This target is enterocin A immunity protein from Bacillales, of the family that protects bacteriocin-producing bacteria from their own toxin. The binder is a nanobody, a small single-domain antibody fragment. Every structure and every binding outcome described here is a computer prediction; nothing has been measured. Residues are numbered sequentially along each chain as shown.

Target sequence: MSAKNKLKIDEQKVLNDIYDLVLDPNTLEQERNVLLSCKNSIEKGGNLFFCIRQLQKDLRPFAIKLELSTKVSKYYVEISNYKTFDRRFSIGFFW

Starting binder sequence: QVQLQESGGGLVQPGGSLRLSCAASGTIFALLYMGWYRQAPGKERELVASIIGPRLISYAESVEGRFTISRDNVKNTLYLQMNSLKPEDTAMYYCRDGPTDSWGQGTQVTVSS

A model of the two together, with the target as the first chain:
Amino acid sequence: MSAKNKLKIDEQKVLNDIYDLVLDPNTLEQERNVLLSCKNSIEKGGNLFFCIRQLQKDLRPFAIKLELSTKVSKYYVEISNYKTFDRRFSIGFFW
Amino acid sequence: QVQLQESGGGLVQPGGSLRLSCAASGTIFALLYMGWYRQAPGKERELVASIIGPRLISYAESVEGRFTISRDNVKNTLYLQMNSLKPEDTAMYYCRDGPTDSWGQGTQVTVSS
Repeated sequence: MSAKNKLKIDEQKVLNDIYDLVLDPNTLEQERNVLLSCKNSIEKGGNLFFCIRQLQKDLRPFAIKLELSTKVSKYYVEISNYKTFDRRFSIGFFW
Repeated sequence: QVQLQESGGGLVQPGGSLRLSCAASGTIFALLYMGWYRQAPGKERELVASIIGPRLISYAESVEGRFTISRDNVKNTLYLQMNSLKPEDTAMYYCRDGPTDSWGQGTQVTVSS
């Protein structure tokens, strides 16, 4: 319980971060679309970890080409660093 | 803003190796969203390799298996190890910090027989 709670992603923080990105005038239309899709999934009761992973997946084609806008790129790196892993992934590798 | 300085370019024979360095200074996002580009004369600049977050690395098909991107956060330096160099790798090589859209001045790599 306590170790997992220290690693848990805060749903309200995620929703607030997404709202800020969607409202940013420098956010690109393709970025705004996937951000809104993630927000809607969370608001409909979707599993937070899966919603964040889907957002990463949807942004990845733009990320690997270094085409993300400034704030979205910073957020992409942030969510890629979320330690949402259970203890079997404590060896530090990403999927 | 971040300042980027490439080095390590030069003249090398086909099959040779070079290691490029990109020293970063100023405000930087821990070298977590960066890449190497190259531009040959008369060509568009192309992405060669990118490094995103802790472990996401991507390469252009033309260099995959021959080039390796890496970073050293203690030295604030991004590297490109280039092995098995070919004449078509001849270009000016640039590093870029994605979040600030900052570019270095470039370092020339020339591969000639």

The site on the target is a largely greasy patch with polar and charged edges. One helix offers Arg60, Ala63, Ile64 and Lys65, a loop follows with Leu66 and Leu68, and the next helix presents Thr70, Ser73, Lys74, Tyr76 and Val77. A further loop, from Tyr82 to Asp86, lies alongside. The starting binder meets this patch with all three of its variable loops (CDR1, CDR2 and CDR3) and a few framework residues. The design that each round modifies is called the parent.

The first round places valine in place of Pro99, in CDR3. The predicted effect is favorable for binding, by a plain margin, so Val99 joins the parent. Pro99 makes a backbone hydrogen bond to the target's Thr70 and touches Lys74; Val99 keeps only the Lys74 contact. Meanwhile the binder's Ile52 gains contact with the target's Leu66, and that extra nonpolar contact may be what compensates.

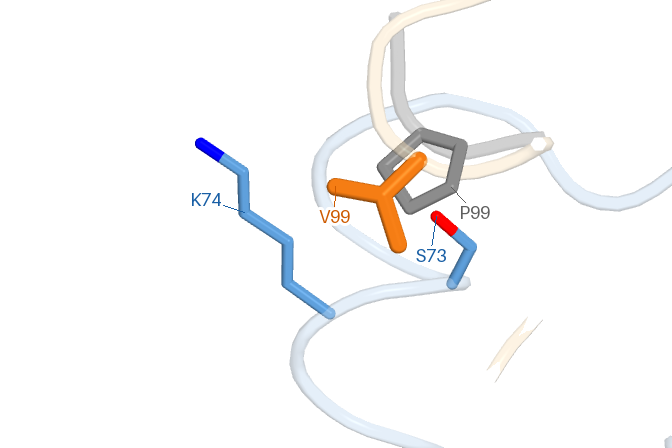
Valine in place of Pro99, with the target's Ser73 and Lys74; the old side chain is gray, the new one orange and the target's residues blue. Throughout, dashed lines are the polar contacts of just the one model drawn; only those that persist from model to model count as bonds in the text.

The next round combines three mutations: valine in place of Leu32, asparagine in place of Tyr33 and glycine in place of Ser58. The predicted verdict is a severely impaired binder, and the parent stays. In the parent, Leu32 touches the target's Val77, Ser58 touches Ile64, and Tyr33 covers Ala63, Leu66, Leu68 and Ser73 while hydrogen-bonding to the backbone of Glu67 and Leu68. The variant has no reliable modelled pose. Asparagine, small and polar, is probably a poor substitute on so greasy a surface, though the three changes cannot be separated.

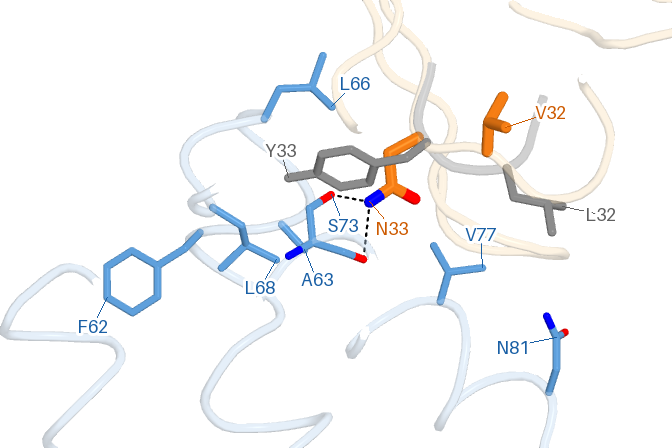
Asparagine in place of Tyr33 and valine in place of Leu32, with target residues including Ala63, Leu66, Leu68 and Val77.

Now glycine goes in place of Leu32, methionine in place of Tyr33 and alanine in place of Gly98. With these introduced, the predicted affinity of the binder for the target rises by a large margin, and all three are carried forward. Gly32 almost loses touch with the target's Val77. Met33 gives up tyrosine's hydrogen bonds but keeps its four side-chain neighbors and adds Val77, while Ala98 gains Leu66. Flexible, nonpolar methionine seems to suit this patch, although the round does not isolate it.

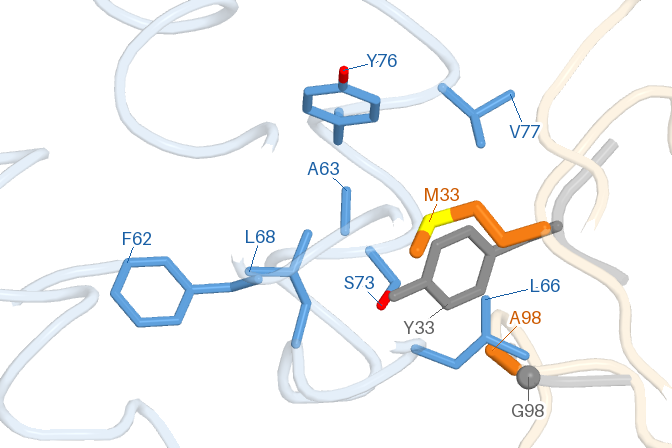
Methionine in place of Tyr33 and alanine in place of Gly98, with target residues including Ala63, Leu66, Leu68 and Val77.

Leucine in place of Gly35, valine in place of Ser50 and tyrosine in place of Ser58 come next. What happens to predicted binding is that it goes down, steeply, and the parent is unchanged. In the parent, the side chain of Ser50 hydrogen-bonds to the backbone of the target's Ile64 and also meets Leu66. Valine cannot make that hydrogen bond, which may contribute, but the variant has no dependable pose to examine.

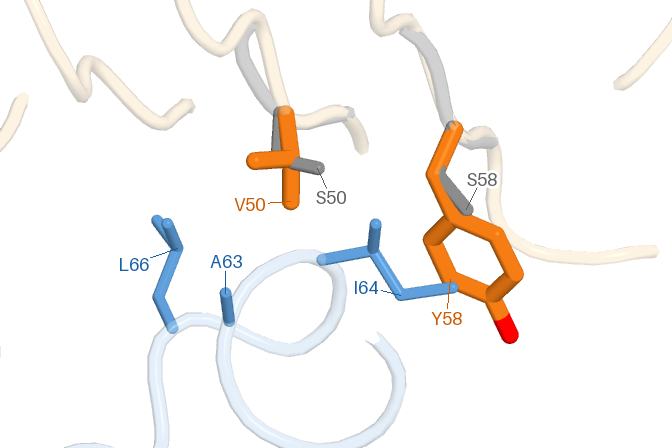
Valine in place of Ser50 and tyrosine in place of Ser58, laid onto the earlier design's pose, with the target's Ala63, Ile64 and Leu66.

This round tries tryptophan in place of Ile52, tyrosine in place of Gly53 and tryptophan in place of Ser58, all in CDR2. The predicted effect is strongly unfavorable for binding, and none is kept. Ile52 sits against the target's Ala63, Ile64, Tyr76 and Trp95; Trp52 holds only Tyr76 and adds Ser80. Trp58 keeps Ile64 and gains Lys65, while Tyr53 finds no stable partner. The larger side chain at 52 is likely too bulky to nestle against Ala63 and Ile64.

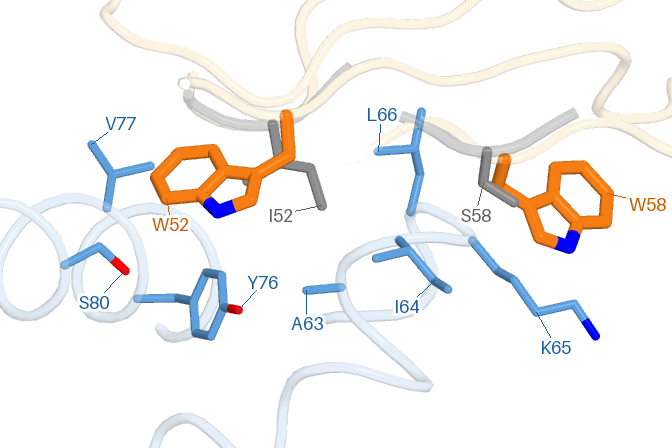
Tryptophan in place of Ile52 and of Ser58, with target residues including Ala63, Ile64, Lys65 and Tyr76.

Aspartate in place of Gly35, leucine in place of Ile52 and glycine in place of Ser58 are tested together. The predicted verdict is a badly impaired binder, so the parent stands. Gly35 lies just within reach of the target's Leu66, and a negative charge introduced beside a leucine is a plausible source of trouble. With no trustworthy pose, the shares of the three mutations remain unknown.

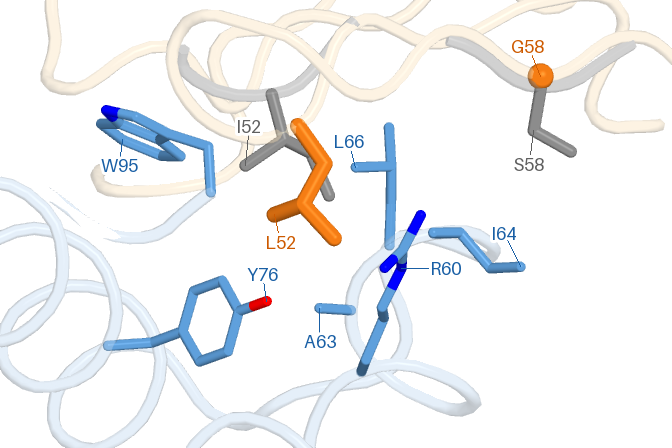
Leucine in place of Ile52 and glycine in place of Ser58, laid onto the earlier design's pose, with target residues including Ile64, Tyr76 and Trp95.

Leucine in place of Ile52 returns, now with glutamine in place of Gly53 and threonine in place of Pro54. With this set introduced, the predicted affinity holds steady, and the parent is retained. Leu52 keeps Ala63, Ile64 and Tyr76 but loses Trp95, which Thr54 also no longer touches. Gln53 only grazes Val77 and Asn81. The contacts at the rim of the site seem to matter little here.

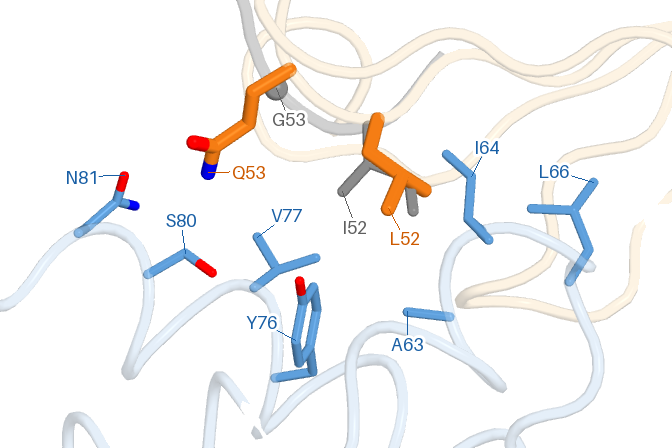
Leucine in place of Ile52 and glutamine in place of Gly53, with target residues including Ala63, Ile64, Tyr76 and Asn81.

Phenylalanine in place of Leu31, proline in place of Arg96 and isoleucine in place of Val99 form the next set. What happens to predicted binding is that it drops a long way, and the parent is kept. The side chain of Arg96 hydrogen-bonds to the backbone of the target's Leu66, and proline has no group to replace it. That loss is a reasonable suspect, but no confident placement exists to confirm it.

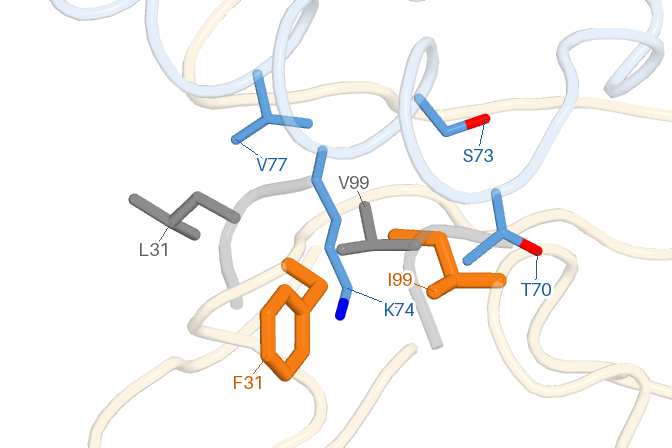
Isoleucine in place of Val99 and phenylalanine in place of Leu31, with the target's Thr70, Ser73, Lys74 and Val77.

Three positions facing the greasy patch change at once: leucine in place of Met33, threonine in place of Ile52 and phenylalanine in place of Ala98. The predicted effect is heavily unfavorable for binding, and the parent holds. Ala98 is a small residue against the target's Leu66, so phenylalanine may simply be too large. The model finds no clear pose, leaving the cause open.

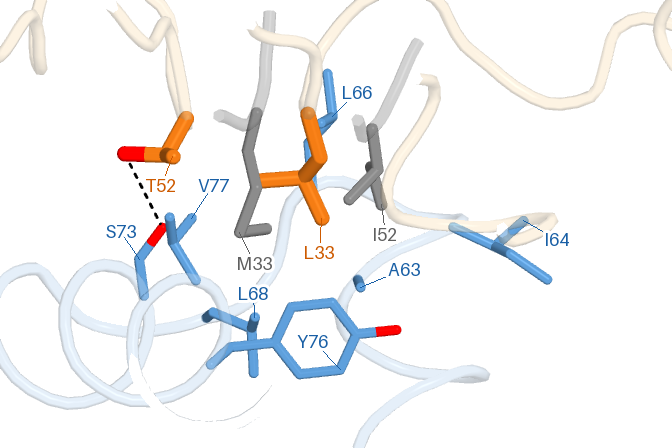
Leucine in place of Met33 and threonine in place of Ile52, with target residues including Ala63, Leu66, Tyr76 and Val77.

CDR2 now receives leucine in place of Ile52, aspartate in place of Pro54 and aspartate in place of Leu56. The predicted verdict is an improved binder, by a plain margin, and all three mutations enter the parent. Leu56 had leaned on the target's Arg60 and Ile64; Asp56 forms a salt bridge with Arg60 instead. Leu52 adds Tyr82, Met33 adds Tyr76, and Asp54 has no steady contact as the pose shifts. Pairing opposite charges at Arg60 is the likeliest benefit, though it is not tested alone.

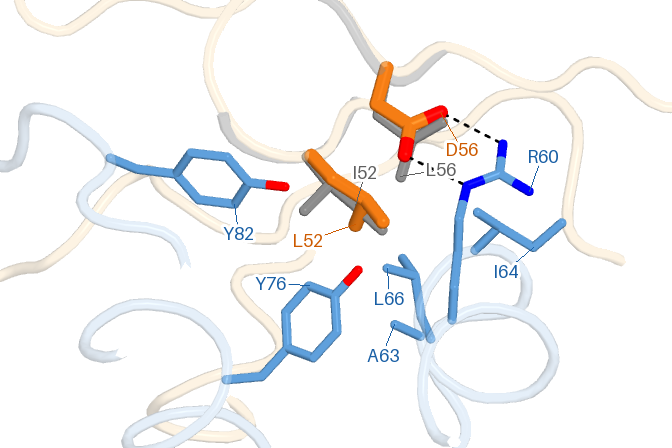
Leucine in place of Ile52 and aspartate in place of Leu56, with the old binder laid onto the new pose and target residues including Arg60, Ile64 and Tyr82.

Threonine in place of Gly32, asparagine in place of Gly35 and proline in place of Leu52 follow. With them introduced, the predicted affinity falls sharply, and the parent remains. Leu52 lies against the target's Ala63, Ile64, Tyr76 and Tyr82, whereas the two glycines make only marginal contact. Rigid proline may fit poorly where leucine sat, but the pose is too uncertain to tell.

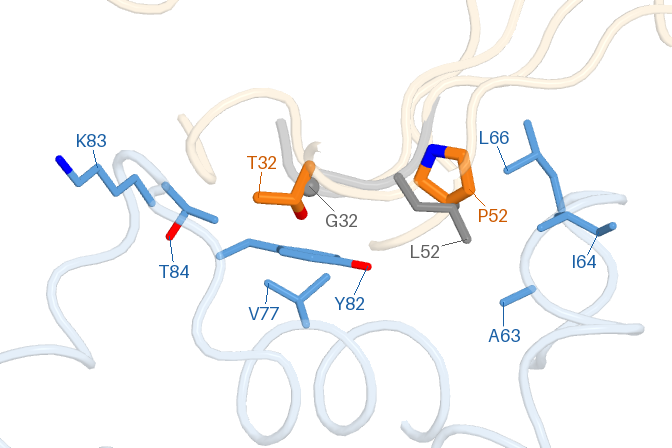
Proline in place of Leu52 and threonine in place of Gly32, laid onto the earlier design's pose, with target residues including Ala63, Ile64, Tyr82 and Thr84.

Threonine in place of Ser50, proline in place of Ala98 and arginine in place of Thr100 are tried. What happens to predicted binding is that it goes down, plainly, so nothing is carried forward. Thr50 preserves the hydrogen bond to the target's Ile64 backbone and still meets Leu66. Elsewhere the pose moves: Pro98 only skims Leu66, Arg96 loses its hydrogen bond to the Leu66 backbone, and Met33 loses Val77. The lost polar anchor at Arg96 may explain part of the decline.

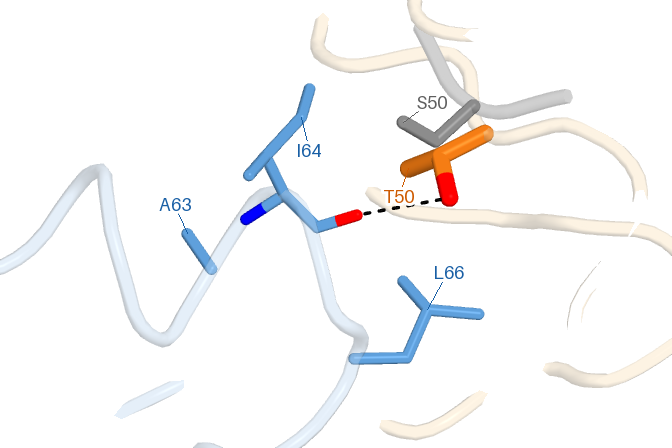
Threonine in place of Ser50, with the target's Ala63, Ile64 and Leu66.

Serine in place of Ala30, serine in place of Gly35 and proline in place of Gly53 make up this round. The predicted effect is plainly unfavorable for binding, and the parent stays. Pro53 gains the target's Tyr76, Val77 and Ser80, and Ser35 gains Leu66. But the pose shifts, and Tyr37 and Ala98 both lose Leu66 while Val99 loses Ser73. The new contacts apparently do not repay the old ones.

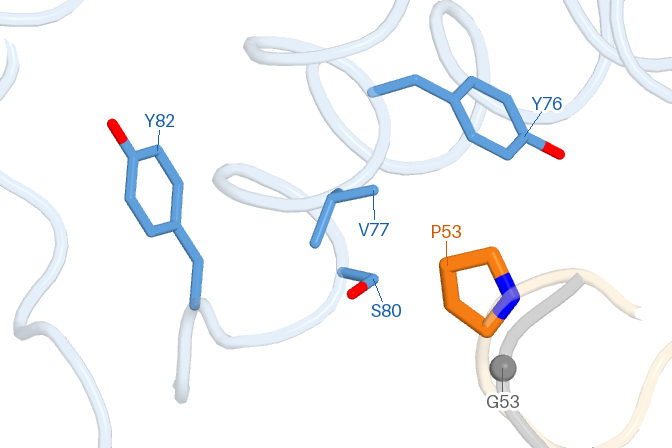
Proline in place of Gly53, with the target's Tyr76, Val77, Ser80 and Tyr82.

Next come threonine in place of Ile28, valine in place of Leu52 and leucine in place of Val99. The predicted verdict is an impaired binder, by a plain margin, and the parent is unchanged. Ile28 touches the target's Asp86, a contact Thr28 loses. Val52 keeps Ala63 and Tyr76 but drops Ile64 and Tyr82, while Leu99 actually adds Val77. Valine's shorter side chain may cover too little at position 52.

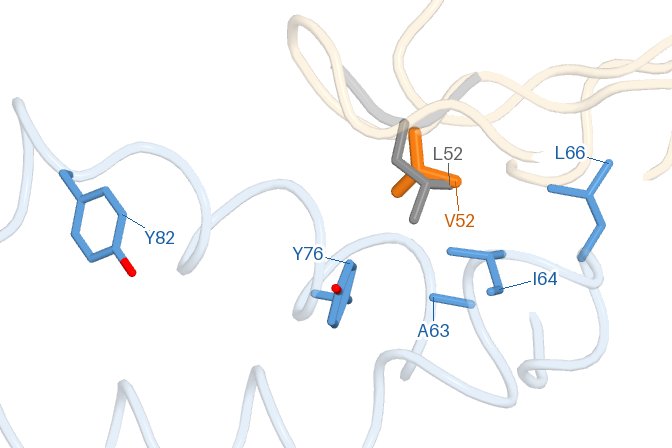
Valine in place of Leu52, with the target's Ala63, Ile64, Leu66, Tyr76 and Tyr82.

Tyrosine in place of Phe29, valine in place of Leu31 and asparagine in place of Asp56 are introduced together. With them, the predicted affinity falls by a large margin, and the parent stands. Phe29 and Leu31 both rest on the target's Phe85, and Phe29 also shares a backbone-to-backbone hydrogen bond with Asp86; all of this disappears as the pose shifts. Asn56 still hydrogen-bonds to Arg60 but, being uncharged, cannot form the salt bridge, which may add to the loss.

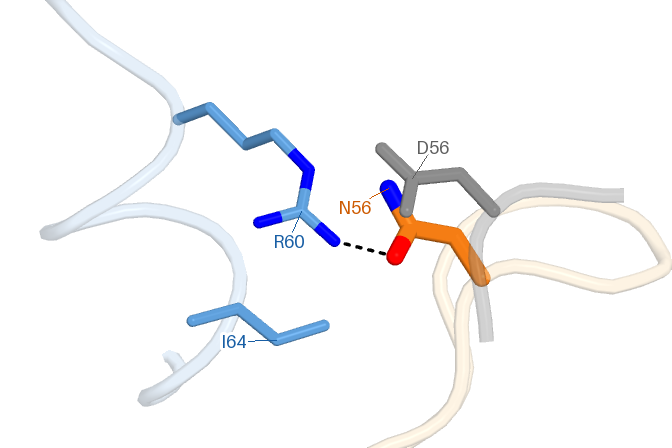
Asparagine in place of Asp56, with the target's Arg60 and Ile64.

Leucine in place of Phe29, valine in place of Met33 and leucine in place of Ala98 are next. What happens to predicted binding is that it goes down, plainly, and none is adopted. Leu29 loses Phe85 and Asp86, and Val33 only brushes the residues Met33 covered. Leu98 gains Leu68 and Ser73, yet Arg96 loses its hydrogen bond to the Leu66 backbone. Valine is shorter than methionine, which probably thins the central contact.

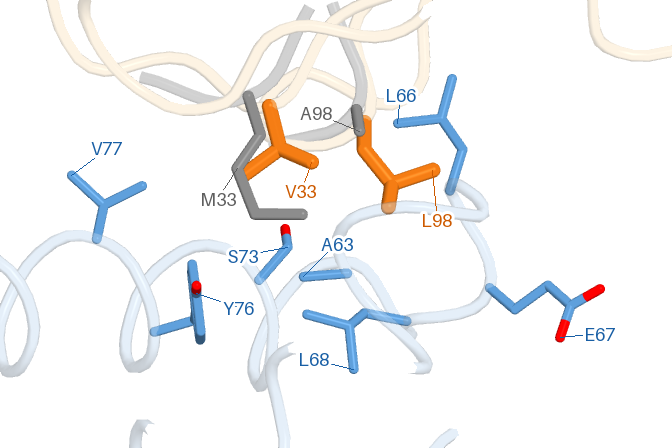
Valine in place of Met33 and leucine in place of Ala98, with target residues including Ala63, Leu66, Leu68 and Val77.

Tryptophan in place of Phe29, lysine in place of Ser50 and tyrosine in place of Leu52 are combined. The predicted effect is severely unfavorable for binding, and the parent is kept. Ser50 is a small residue hydrogen-bonded to the target's Ile64 backbone, so a long, charged lysine is likely a poor replacement. The modelled pose is not reliable enough to apportion blame.

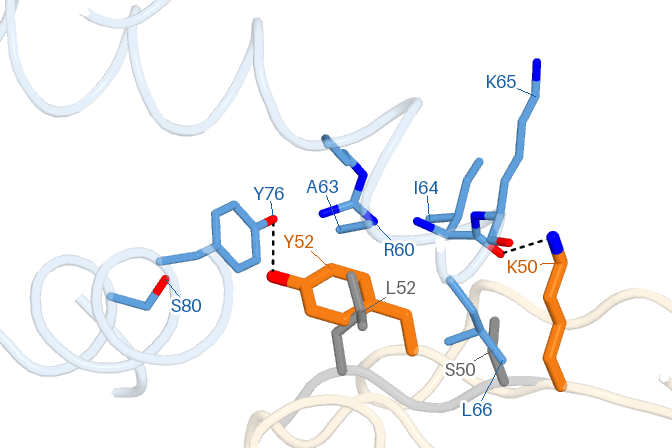
Tyrosine in place of Leu52 and lysine in place of Ser50, with target residues including Ala63, Ile64, Leu66 and Tyr76.

This set is valine in place of Phe29, leucine in place of Gly35 and tyrosine in place of Asp101. The predicted verdict is a profoundly impaired binder, leaving the parent as it was. Phe29 has the clearest role of the three, on the target's Phe85 and Asp86, and valine lacks its aromatic ring. Gly35 and Asp101 barely reach Leu66 and Thr70. Without a settled pose, the contacts do not assign the cause.

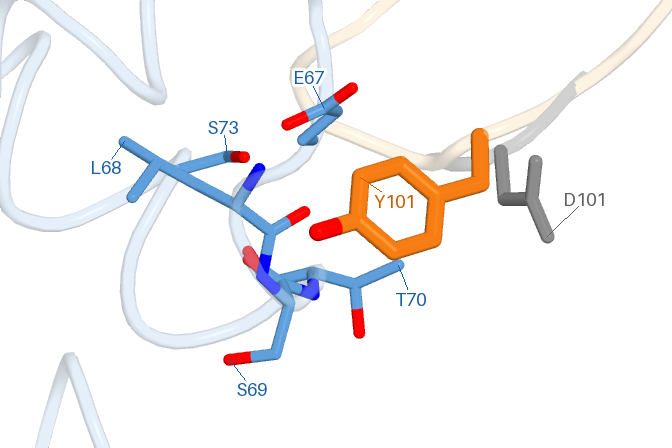
Tyrosine in place of Asp101, laid onto the earlier design's pose, with target residues including Glu67, Leu68, Thr70 and Ser73.

The last round puts leucine in place of Ile28, serine in place of Met33 and leucine in place of Met34. With these introduced, the predicted affinity drops steeply, and the parent is retained. Leu28 loses the target's Asp86, and Leu34 grazes Leu66 just as Met34 did. Ser33 trades Met33's broad nonpolar contact for one hydrogen bond to Ser73, probably a poor exchange on this surface.

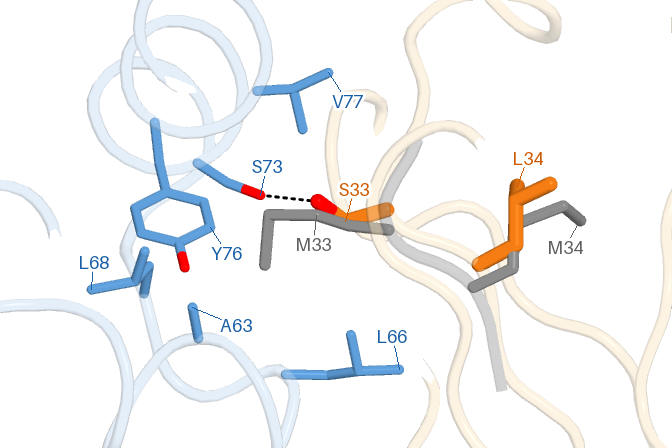
Serine in place of Met33 and leucine in place of Met34, with target residues including Ala63, Leu66, Tyr76 and Val77.

The best design overall is therefore the parent set when Leu52, Asp54 and Asp56 came in. It also carries Gly32, Met33, Ala98 and Val99, and it is predicted to bind far better than the starting binder.

Final binder sequence: QVQLQESGGGLVQPGGSLRLSCAASGTIFALGMMGWYRQAPGKERELVASILGDRDISYAESVEGRFTISRDNVKNTLYLQMNSLKPEDTAMYYCRDAVTDSWGQGTQVTVSS

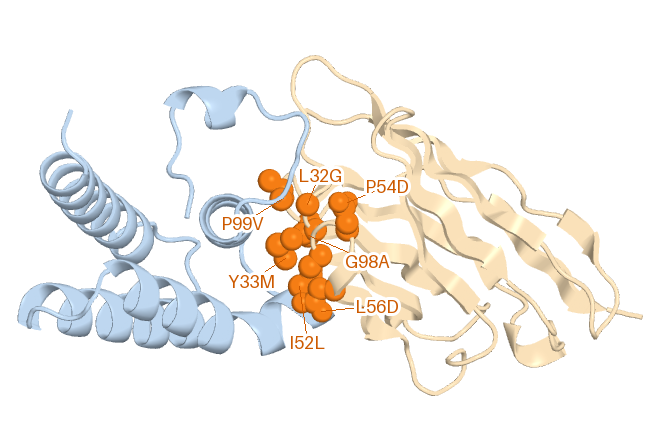
The whole final complex, with the target pale blue, the binder pale orange and the side chains that differ from the start shown as orange spheres.

What this target wants, as far as the predictions go, is a nonpolar center held in place by a few polar anchors. At position 33, they favor methionine, which spans Ala63, Leu66, Leu68, Ser73, Tyr76 and Val77; asparagine, serine, valine and leucine all appear in weaker variants. Position 52 favors a mid-sized nonpolar side chain, leucine or isoleucine, over tryptophan, tyrosine, threonine, valine or proline. Phe29 is worth keeping for Phe85 and Asp86, since every replacement tried accompanies a loss.

Among the anchors, Asp56 offers a charge partner for Arg60, and Ser50 and Arg96 hydrogen-bond to the backbones of Ile64 and Leu66. Serine looks safest at 50, since even threonine, which keeps the bond, sits in a weaker variant. Small residues are favored at 35 and 98: glycine at 35, where even serine comes with a decline, and alanine at 98, where proline, leucine and phenylalanine do too. Valine is the best choice seen at 99. The predictions advise against bulk at these tight positions and against polar side chains in the greasy center. Because nearly all these mutations were tested in groups, each preference is a lead to test singly, not a settled rule.